Shaping a nanobody against a YvlB N-terminal domain protein

A lysine stands on a β-strand of the target, between a leucine and a valine, with loops and helices nearby that mix acidic residues and methionines. The target is a YvlB N-terminal domain-containing protein from Thermotoga sp., possibly a single domain of it, and the binder is a nanobody of 123 residues.

Target sequence: MKNEEIMKILKMIEDHKISAQEGMELIDSLEMQKEKKENVKKVLKIMVFDKQKSQRAADITIPFKLATLAFKFIPQDALKEMDKEGMSREDLLEMLKSTEIPDLLKVDTDQYHVEISIERV

Starting nanobody: QVQLVESGGGLVQAGGSLRLSCAASGRTFSAYTMAWFRQAPGKEREFVAAVNWLRKTNYADSVKGRFTISRDNAKNTVFLQMNSLKPEDTAVYYCAATTYVRLRPRPEDIDYWGQGTQVTVSS

A model of the two together, with the target as the first chain:
Amino acid sequence: MKNEEIMKILKMIEDHKISAQEGMELIDSLEMQKEKKENVKKVLKIMVFDKQKSQRAADITIPFKLATLAFKFIPQDALKEMDKEGMSREDLLEMLKSTEIPDLLKVDTDQYHVEISIERV
Amino acid sequence: QVQLVESGGGLVQAGGSLRLSCAASGRTFSAYTMAWFRQAPGKEREFVAAVNWLRKTNYADSVKGRFTISRDNAKNTVFLQMNSLKPEDTAVYYCAATTYVRLRPRPEDIDYWGQGTQVTVSS
């Protein structure tokens, strides 16, 4: 659960996918969720399924206020394929600024299936 | 849950115009990709136009330049302005909503369908 998410963040730092500072911000955000029950009602979940390998390439839950960091967990190939479908990284960021977002957003590409959802805890 | 209700269909002469409306009810209209599909007798339902939450649009080649899709998020309404209508445009037109990002959604990608409104274009 939370220990698994911390390990995923640490592995991403080890793999140079995010900086140590970015990883620390994510870890701090997870701890703040425990302490602020009403302020942590919304989380962003990202699931990336690699169709060719038949496995999850990413499965991340973060506080919604840190949602812009979440897109670093999406494989670069998936982002390129999403862009071809008319959904760029900038479009995703614009979506997160919107006050009206669906509970579930799906992107299906040749190699990846991506689900981005907002869960209210 | 989203409920979709179309209106504005009817009989029109070739070369004429119609404006279809789709009223959406439910919580998160503004975040869906909204689309229009149509189905002529004996044919499969086909894509007509889509508009996403950033107001990016896509159109079937057969309607480009003649049809305009738009959305009014304050009124939870999607419009299809159809100009220069041809008898080939005769069909039942369906409003559709999907959480898929694609600007050319397939019928199987649609989460919610309206009941349809008949458009008949006479020669």

All structures and binding changes here come from computation, and none from laboratory measurement. Residues are numbered sequentially along each chain, not by an antibody scheme. Each round mutates the best design so far, called the reference, and is compared with it. The first reference is the starting nanobody, which has no reliably predicted position on the target.

Round 1. For the binder carrying V101E, association with the target is predicted to be disfavored relative to the reference. The mutation puts a carboxylate in place of a small hydrophobic side chain in CDR3. Neither version settles into a dependable complex, so no contact explains the decline, and the valine stays.

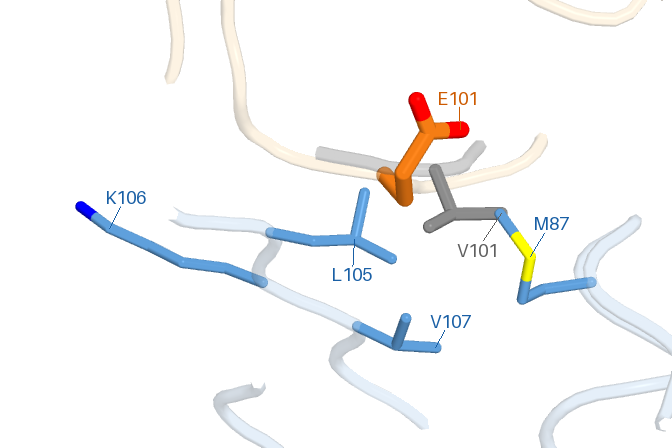
V101E near target Met87, Leu105, Lys106 and Val107, with the old side chain gray, the new one orange and the target's residues blue. In every panel, a dashed line is a polar contact in that particular model; the discussion ignores those that don't recur across predictions.

Round 2. T28G in the binder is likely on par with the reference. Glycine removes a branched polar side chain from CDR1 and frees the backbone, but the docking remains uncertain. The mutation is not kept.

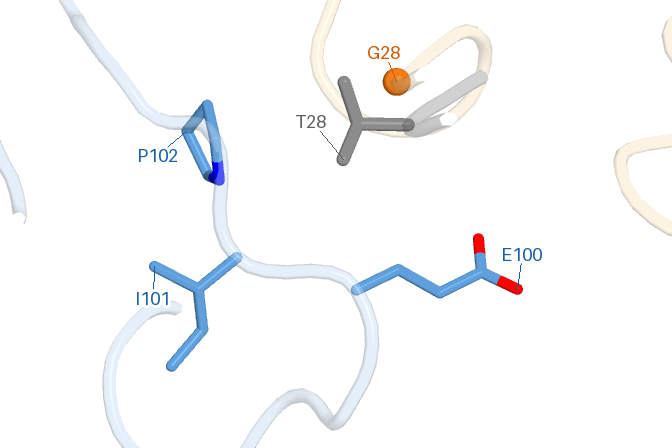
T28G beside target Glu100, Ile101 and Pro102.

Round 3. The binder bearing T28S is expected to stick to the target about as well as the reference. Serine retains the threonine's hydroxyl without its methyl group, and finds no lasting partner on the target. Thr28 remains, with neither smaller residue offering an advantage.

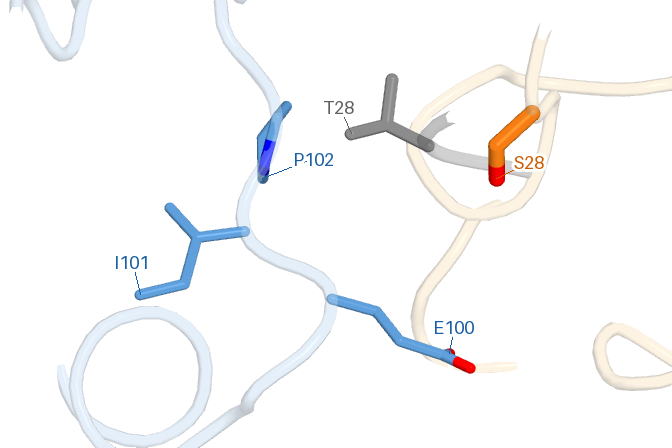
T28S with target Glu100, Ile101 and Pro102.

Round 4. The A31N variant's computed grip on the target is no tighter or looser than before. Asparagine brings an amide that can donate and accept hydrogen bonds to CDR1, yet the binder still has no well-defined placement. Ala31 is retained.

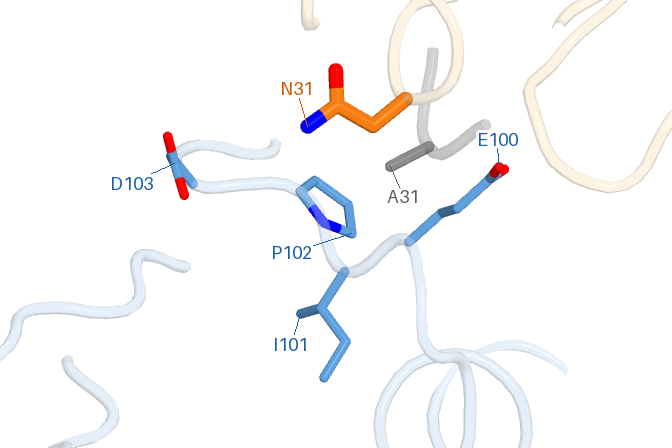
A31N near target Glu100, Ile101, Pro102 and Asp103.

Round 5. With V101Y, predicted association is level with that of the reference. A large aromatic ring at this CDR3 position avoids the penalty seen with glutamate, but it does not fix the binder in place. The reference is unchanged.

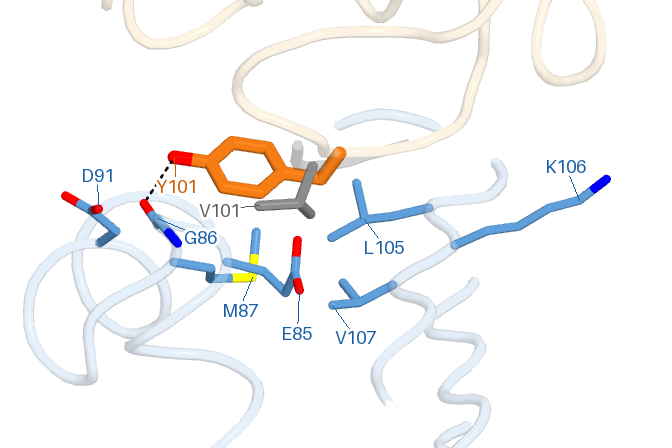
V101Y among target residues including Met87, Leu105, Lys106 and Val107.

Round 6. S30Q likely makes a binder comparable to the reference. Glutamine extends the polar reach of this CDR1 position, but the complex is too uncertain before and after to assign it a partner. Ser30 stays.

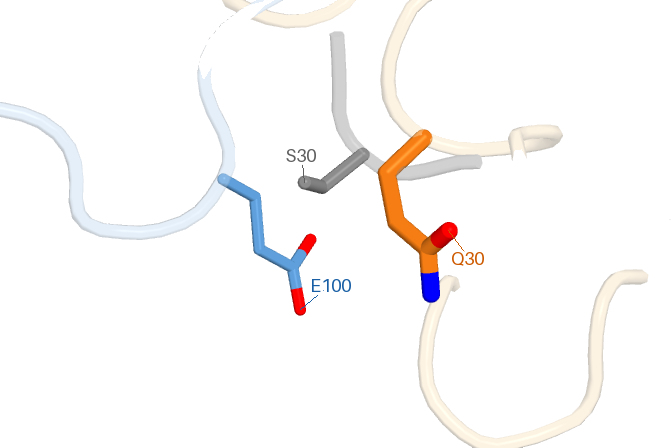
S30Q and target Glu100.

Round 7. The binder bearing S30G+Y100R is predicted to hold the target about as well as the reference. CDR1 loses a hydroxyl, while CDR3 trades an aromatic ring for a positive charge, and the pair is not kept. A tie between two poorly placed binders says little about what either position needs in a formed interface.

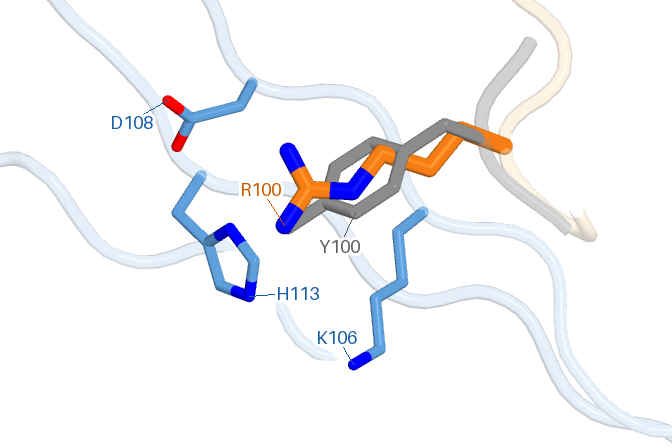
Y100R near target Lys106, Asp108 and His113.

Round 8. The R55H variant's predicted grip is tighter than before. In CDR2, a long cationic side chain gives way to a compact, mostly neutral ring. The binder now takes up a recognizable position, although His55 has no persistent contact with the target, so direct contacts do not account for the gain. R55H enters the reference.

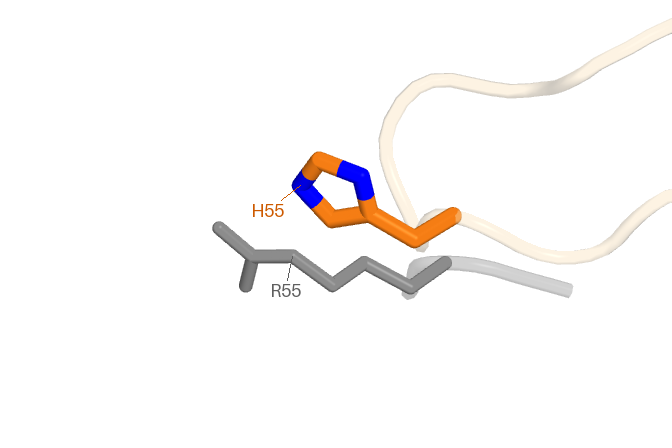
R55H, with no target residue close enough to be drawn.

Round 9. For the binder carrying T98D, computed association is favored over the reference. Neither threonine nor aspartate at this CDR3 position touches the target consistently, but the interface shifts elsewhere. Binder Tyr100 comes to rest against target Val107, and binder Leu103 against target Gly86. Hydrogen bonds are lost between binder Lys56 and the target's Gly86 backbone, between the backbones of binder Thr99 and target Lys106, and between binder Tyr100 and target Asp108.

The aspartate may act indirectly, by changing how the loop sits. It is carried forward, an example of a predicted gain that comes despite the loss of hydrogen bonds.

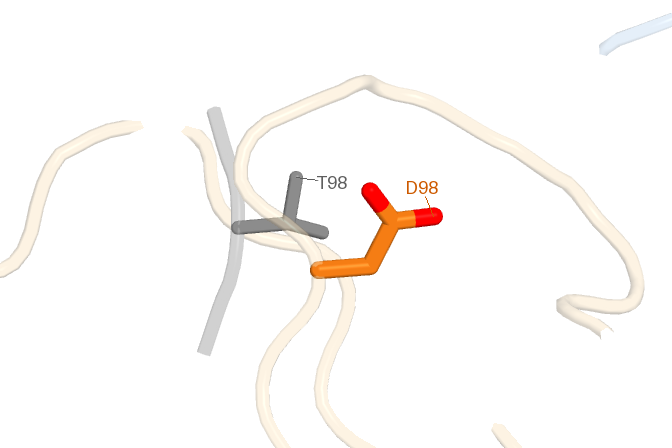
T98D, with no target residue within drawing range.

Round 10. S30F+V101L likely gives a much poorer binder than the reference. Binder Ser30 only grazes target Pro102 and Leu104. Binder Val101 lies against target Met87 and Leu105, and its backbone hydrogen-bonds to that of target Lys106. With both side chains enlarged, the complex can no longer be placed reliably. Crowding at either site is plausible, but the two effects cannot be separated, and both mutations are dropped.

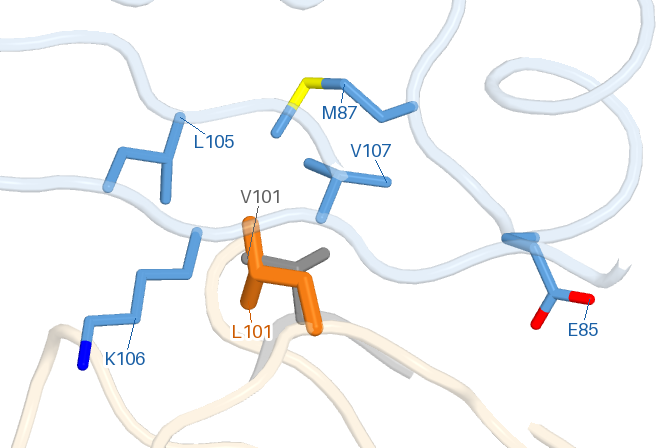
V101L with target Glu85, Met87, Leu105, Lys106 and Val107.

Round 11. The binder bearing L54I is expected to stick far worse than the reference. In CDR2, Leu54 leans on target Met87 and Asp91, whereas isoleucine keeps only the contact with Asp91. The two residues are isomers, but isoleucine branches closer to the backbone and probably fits less well against the methionine. Equal size and similar hydrophobicity appear insufficient here, and Leu54 stays.

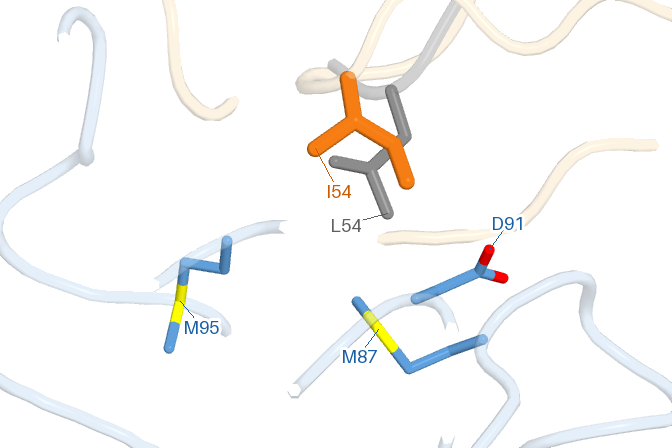
L54I facing target Met87, Asp91 and Met95.

Round 12. The R102G variant's modelled grip is much looser than before. Arg102 in CDR3 only brushes target Glu85, yet with glycine there the binder loses its defined position. So light a contact hardly explains the size of the effect. The arginine may supply a longer-range attraction to this acidic region, or glycine may leave the loop too flexible. Arg102 is retained.

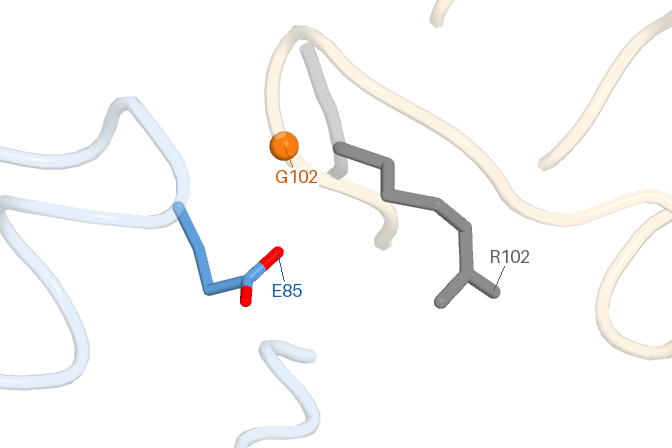
R102G beside target Glu85.

Round 13. For the binder carrying T99Q+V101E, predicted association is favored over the reference. Binder Thr99 scarcely reaches target Lys106, while the longer glutamine lies along it and forms a hydrogen bond. Binder Glu101 preserves the valine's contacts with target Met87 and Leu105, presumably through its methylene groups, as well as the backbone bond to Lys106. Elsewhere, binder Asn73 in the framework meets target Glu100 and binder Arg102 settles against target Glu85, while binder Leu103 leaves target Gly86.

Both mutations join the reference. V101E alone is unfavorable in round 1, but that background is different, so the pair shares the credit.

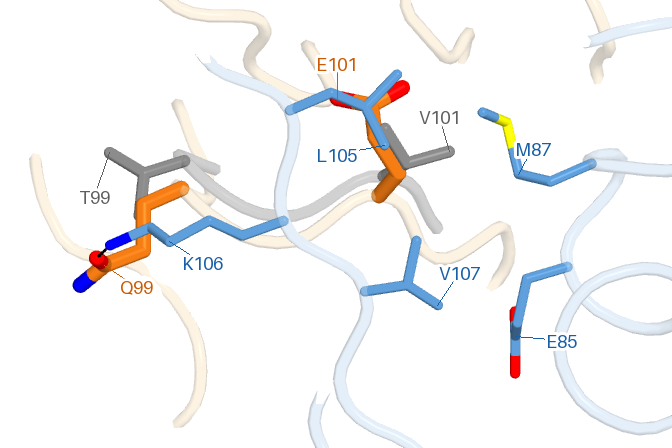
T99Q+V101E with target Glu85, Met87, Leu105, Lys106 and Val107.

Round 14. Q99T+E101A is likely a far poorer binder than the reference. Restoring threonine at binder position 99 gives up the hydrogen bond to target Lys106 and leaves only a glancing touch. Binder Ala101 retains the backbone bond to Lys106 and the contact with target Met87, but falls short of Leu105. Binder Trp53 and Asn73 also lose their close fit with target Glu100, as does binder Arg102 with target Glu85.

Shortening both side chains seems to loosen the interface well beyond their own positions, though the share of each is unknown. Gln99 and Glu101 remain.

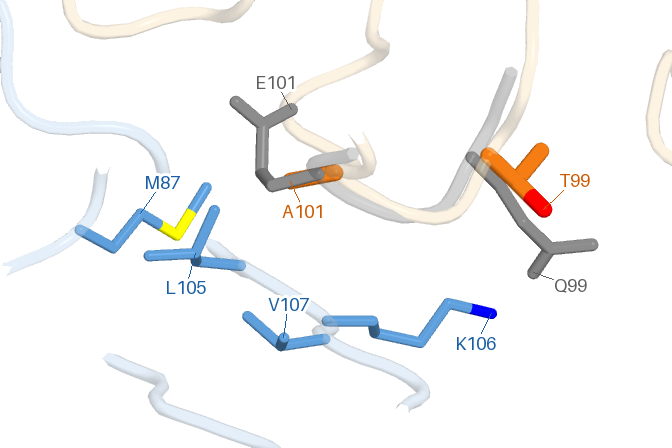
Q99T+E101A with target Met87, Leu105, Lys106 and Val107.

Round 15. The binder bearing F29G is predicted to stick better than the reference. Phe29 in CDR1 rests against target Asp103 and shares a backbone hydrogen bond with it. Glycine gives up the side-chain contact and keeps the bond. A bulky nonpolar ring is an indifferent partner for a carboxylate, and its removal may let the two backbones meet with less strain. F29G is carried forward.

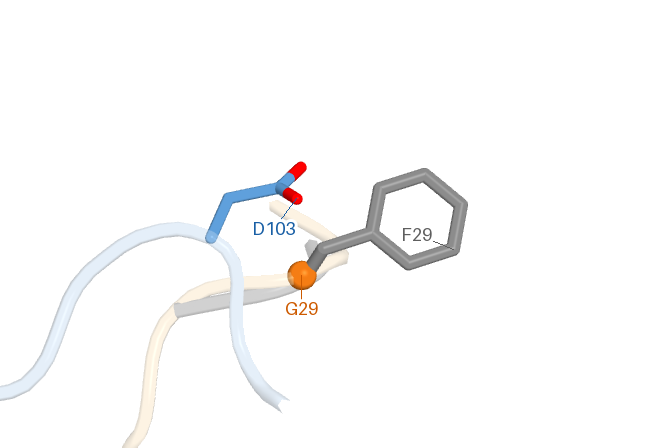
F29G next to target Asp103.

Round 16. The Y100E variant's computed grip is far looser than before. Binder Tyr100 spreads across target Lys106, Val107, Asp108 and His113. Glutamate gains a salt bridge to Lys106 and a hydrogen bond to the Asp108 backbone, and still touches Asp108, but this brings two negative charges close together. The contacts with Val107 and His113 disappear, and binder Gln99 loses its hold on Lys106.

The salt bridge probably cannot repay the repulsion and the lost ring surface. Arginine's apparent tolerance here in round 7 comes with a second mutation and an unsettled complex, so it offers little comparison. Tyr100 stays.

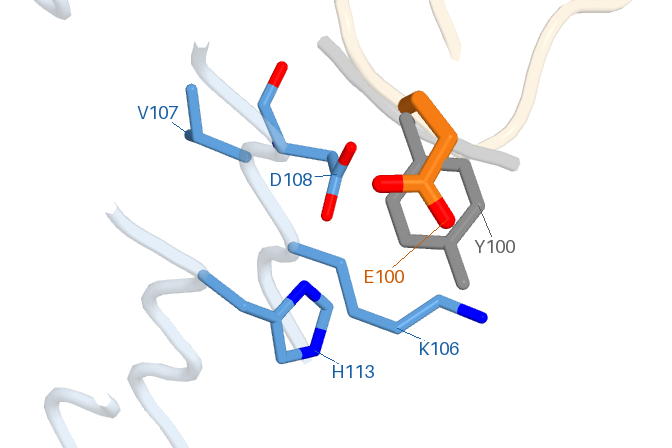
Y100E with target Lys106, Val107, Asp108 and His113.

Round 17. For the binder carrying R102F+L103E, association is predicted to be strongly disfavored relative to the reference. Binder Arg102 and Leu103 both lie against target Glu85, and the Leu103 backbone hydrogen-bonds to it. The variant has no dependable docking. Removing a positive charge and adding a negative one beside a glutamate is a plausible cause, consistent with round 12, although neither mutation is tested alone. The pair is discarded.

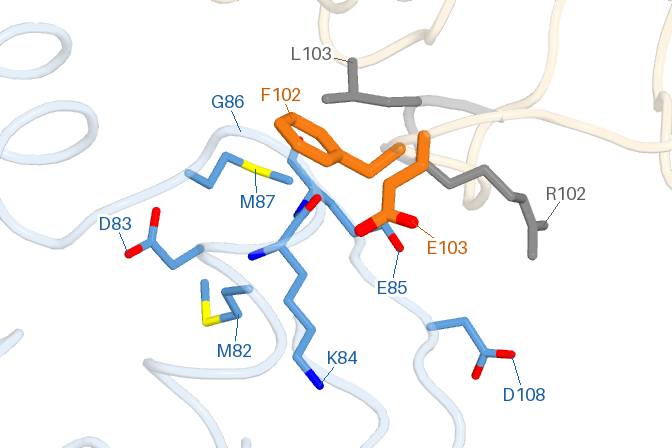
R102F+L103E laid onto the earlier design's pose, near target residues including Lys84, Glu85, Gly86 and Met87.

The best design overall is the reference from round 15, which carries F29G+R55H+T98D+T99Q+V101E. It is predicted to bind far better than the starting nanobody, and its interface is modelled with confidence.

Final nanobody: QVQLVESGGGLVQAGGSLRLSCAASGRTGSAYTMAWFRQAPGKEREFVAAVNWLHKTNYADSVKGRFTISRDNAKNTVFLQMNSLKPEDTAVYYCAADQYERLRPRPEDIDYWGQGTQVTVSS

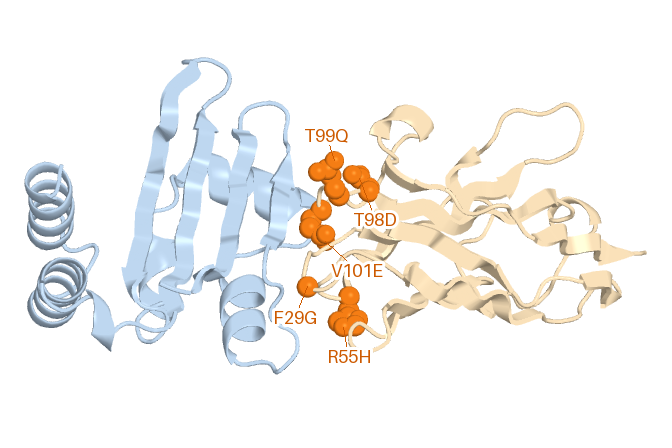
The whole final complex, with the target pale blue, the binder pale orange and the side chains that differ from the start as orange spheres.

On this target, the predictions favor a binder that follows the backbone from target Asp103 to Lys106 and covers the side chains around it. Binder Gly29, Ala31 and Glu101 form backbone hydrogen bonds with target Asp103, Leu104 and Lys106, respectively, and Ala31 also nestles against target Pro102 and Leu105. Glycine is preferred to phenylalanine at binder position 29. In CDR3, the favored arrangement is an aromatic ring at 100, spanning target Lys106 to Asp108 and His113, flanked by a glutamine at 99 that reaches Lys106 and a glutamate at 101 that reaches Met87 and Leu105. The two flanking residues are supported only as a pair.

Around this core, the predictions favor leucine at binder position 54, against target Met87, Asp91 and Met95, and arginine and leucine at 102 and 103, against target Glu85. In the final model, binder Asn52 hydrogen-bonds to the Glu85 backbone and binder Lys56 forms a salt bridge with target Asp91. Binder Trp53, His55 and Asn73 all hydrogen-bond to target Glu100, the tryptophan to its backbone. Aspartate is favored at binder position 98, apparently for an indirect reason.

The changes the predictions disfavor are isoleucine at binder position 54, glycine at 102, an acid at 100 beside target Asp108, and the paired mutations that enlarge 30 and 101, shorten 99 and 101, or make 102 and 103 more negative opposite target Glu85.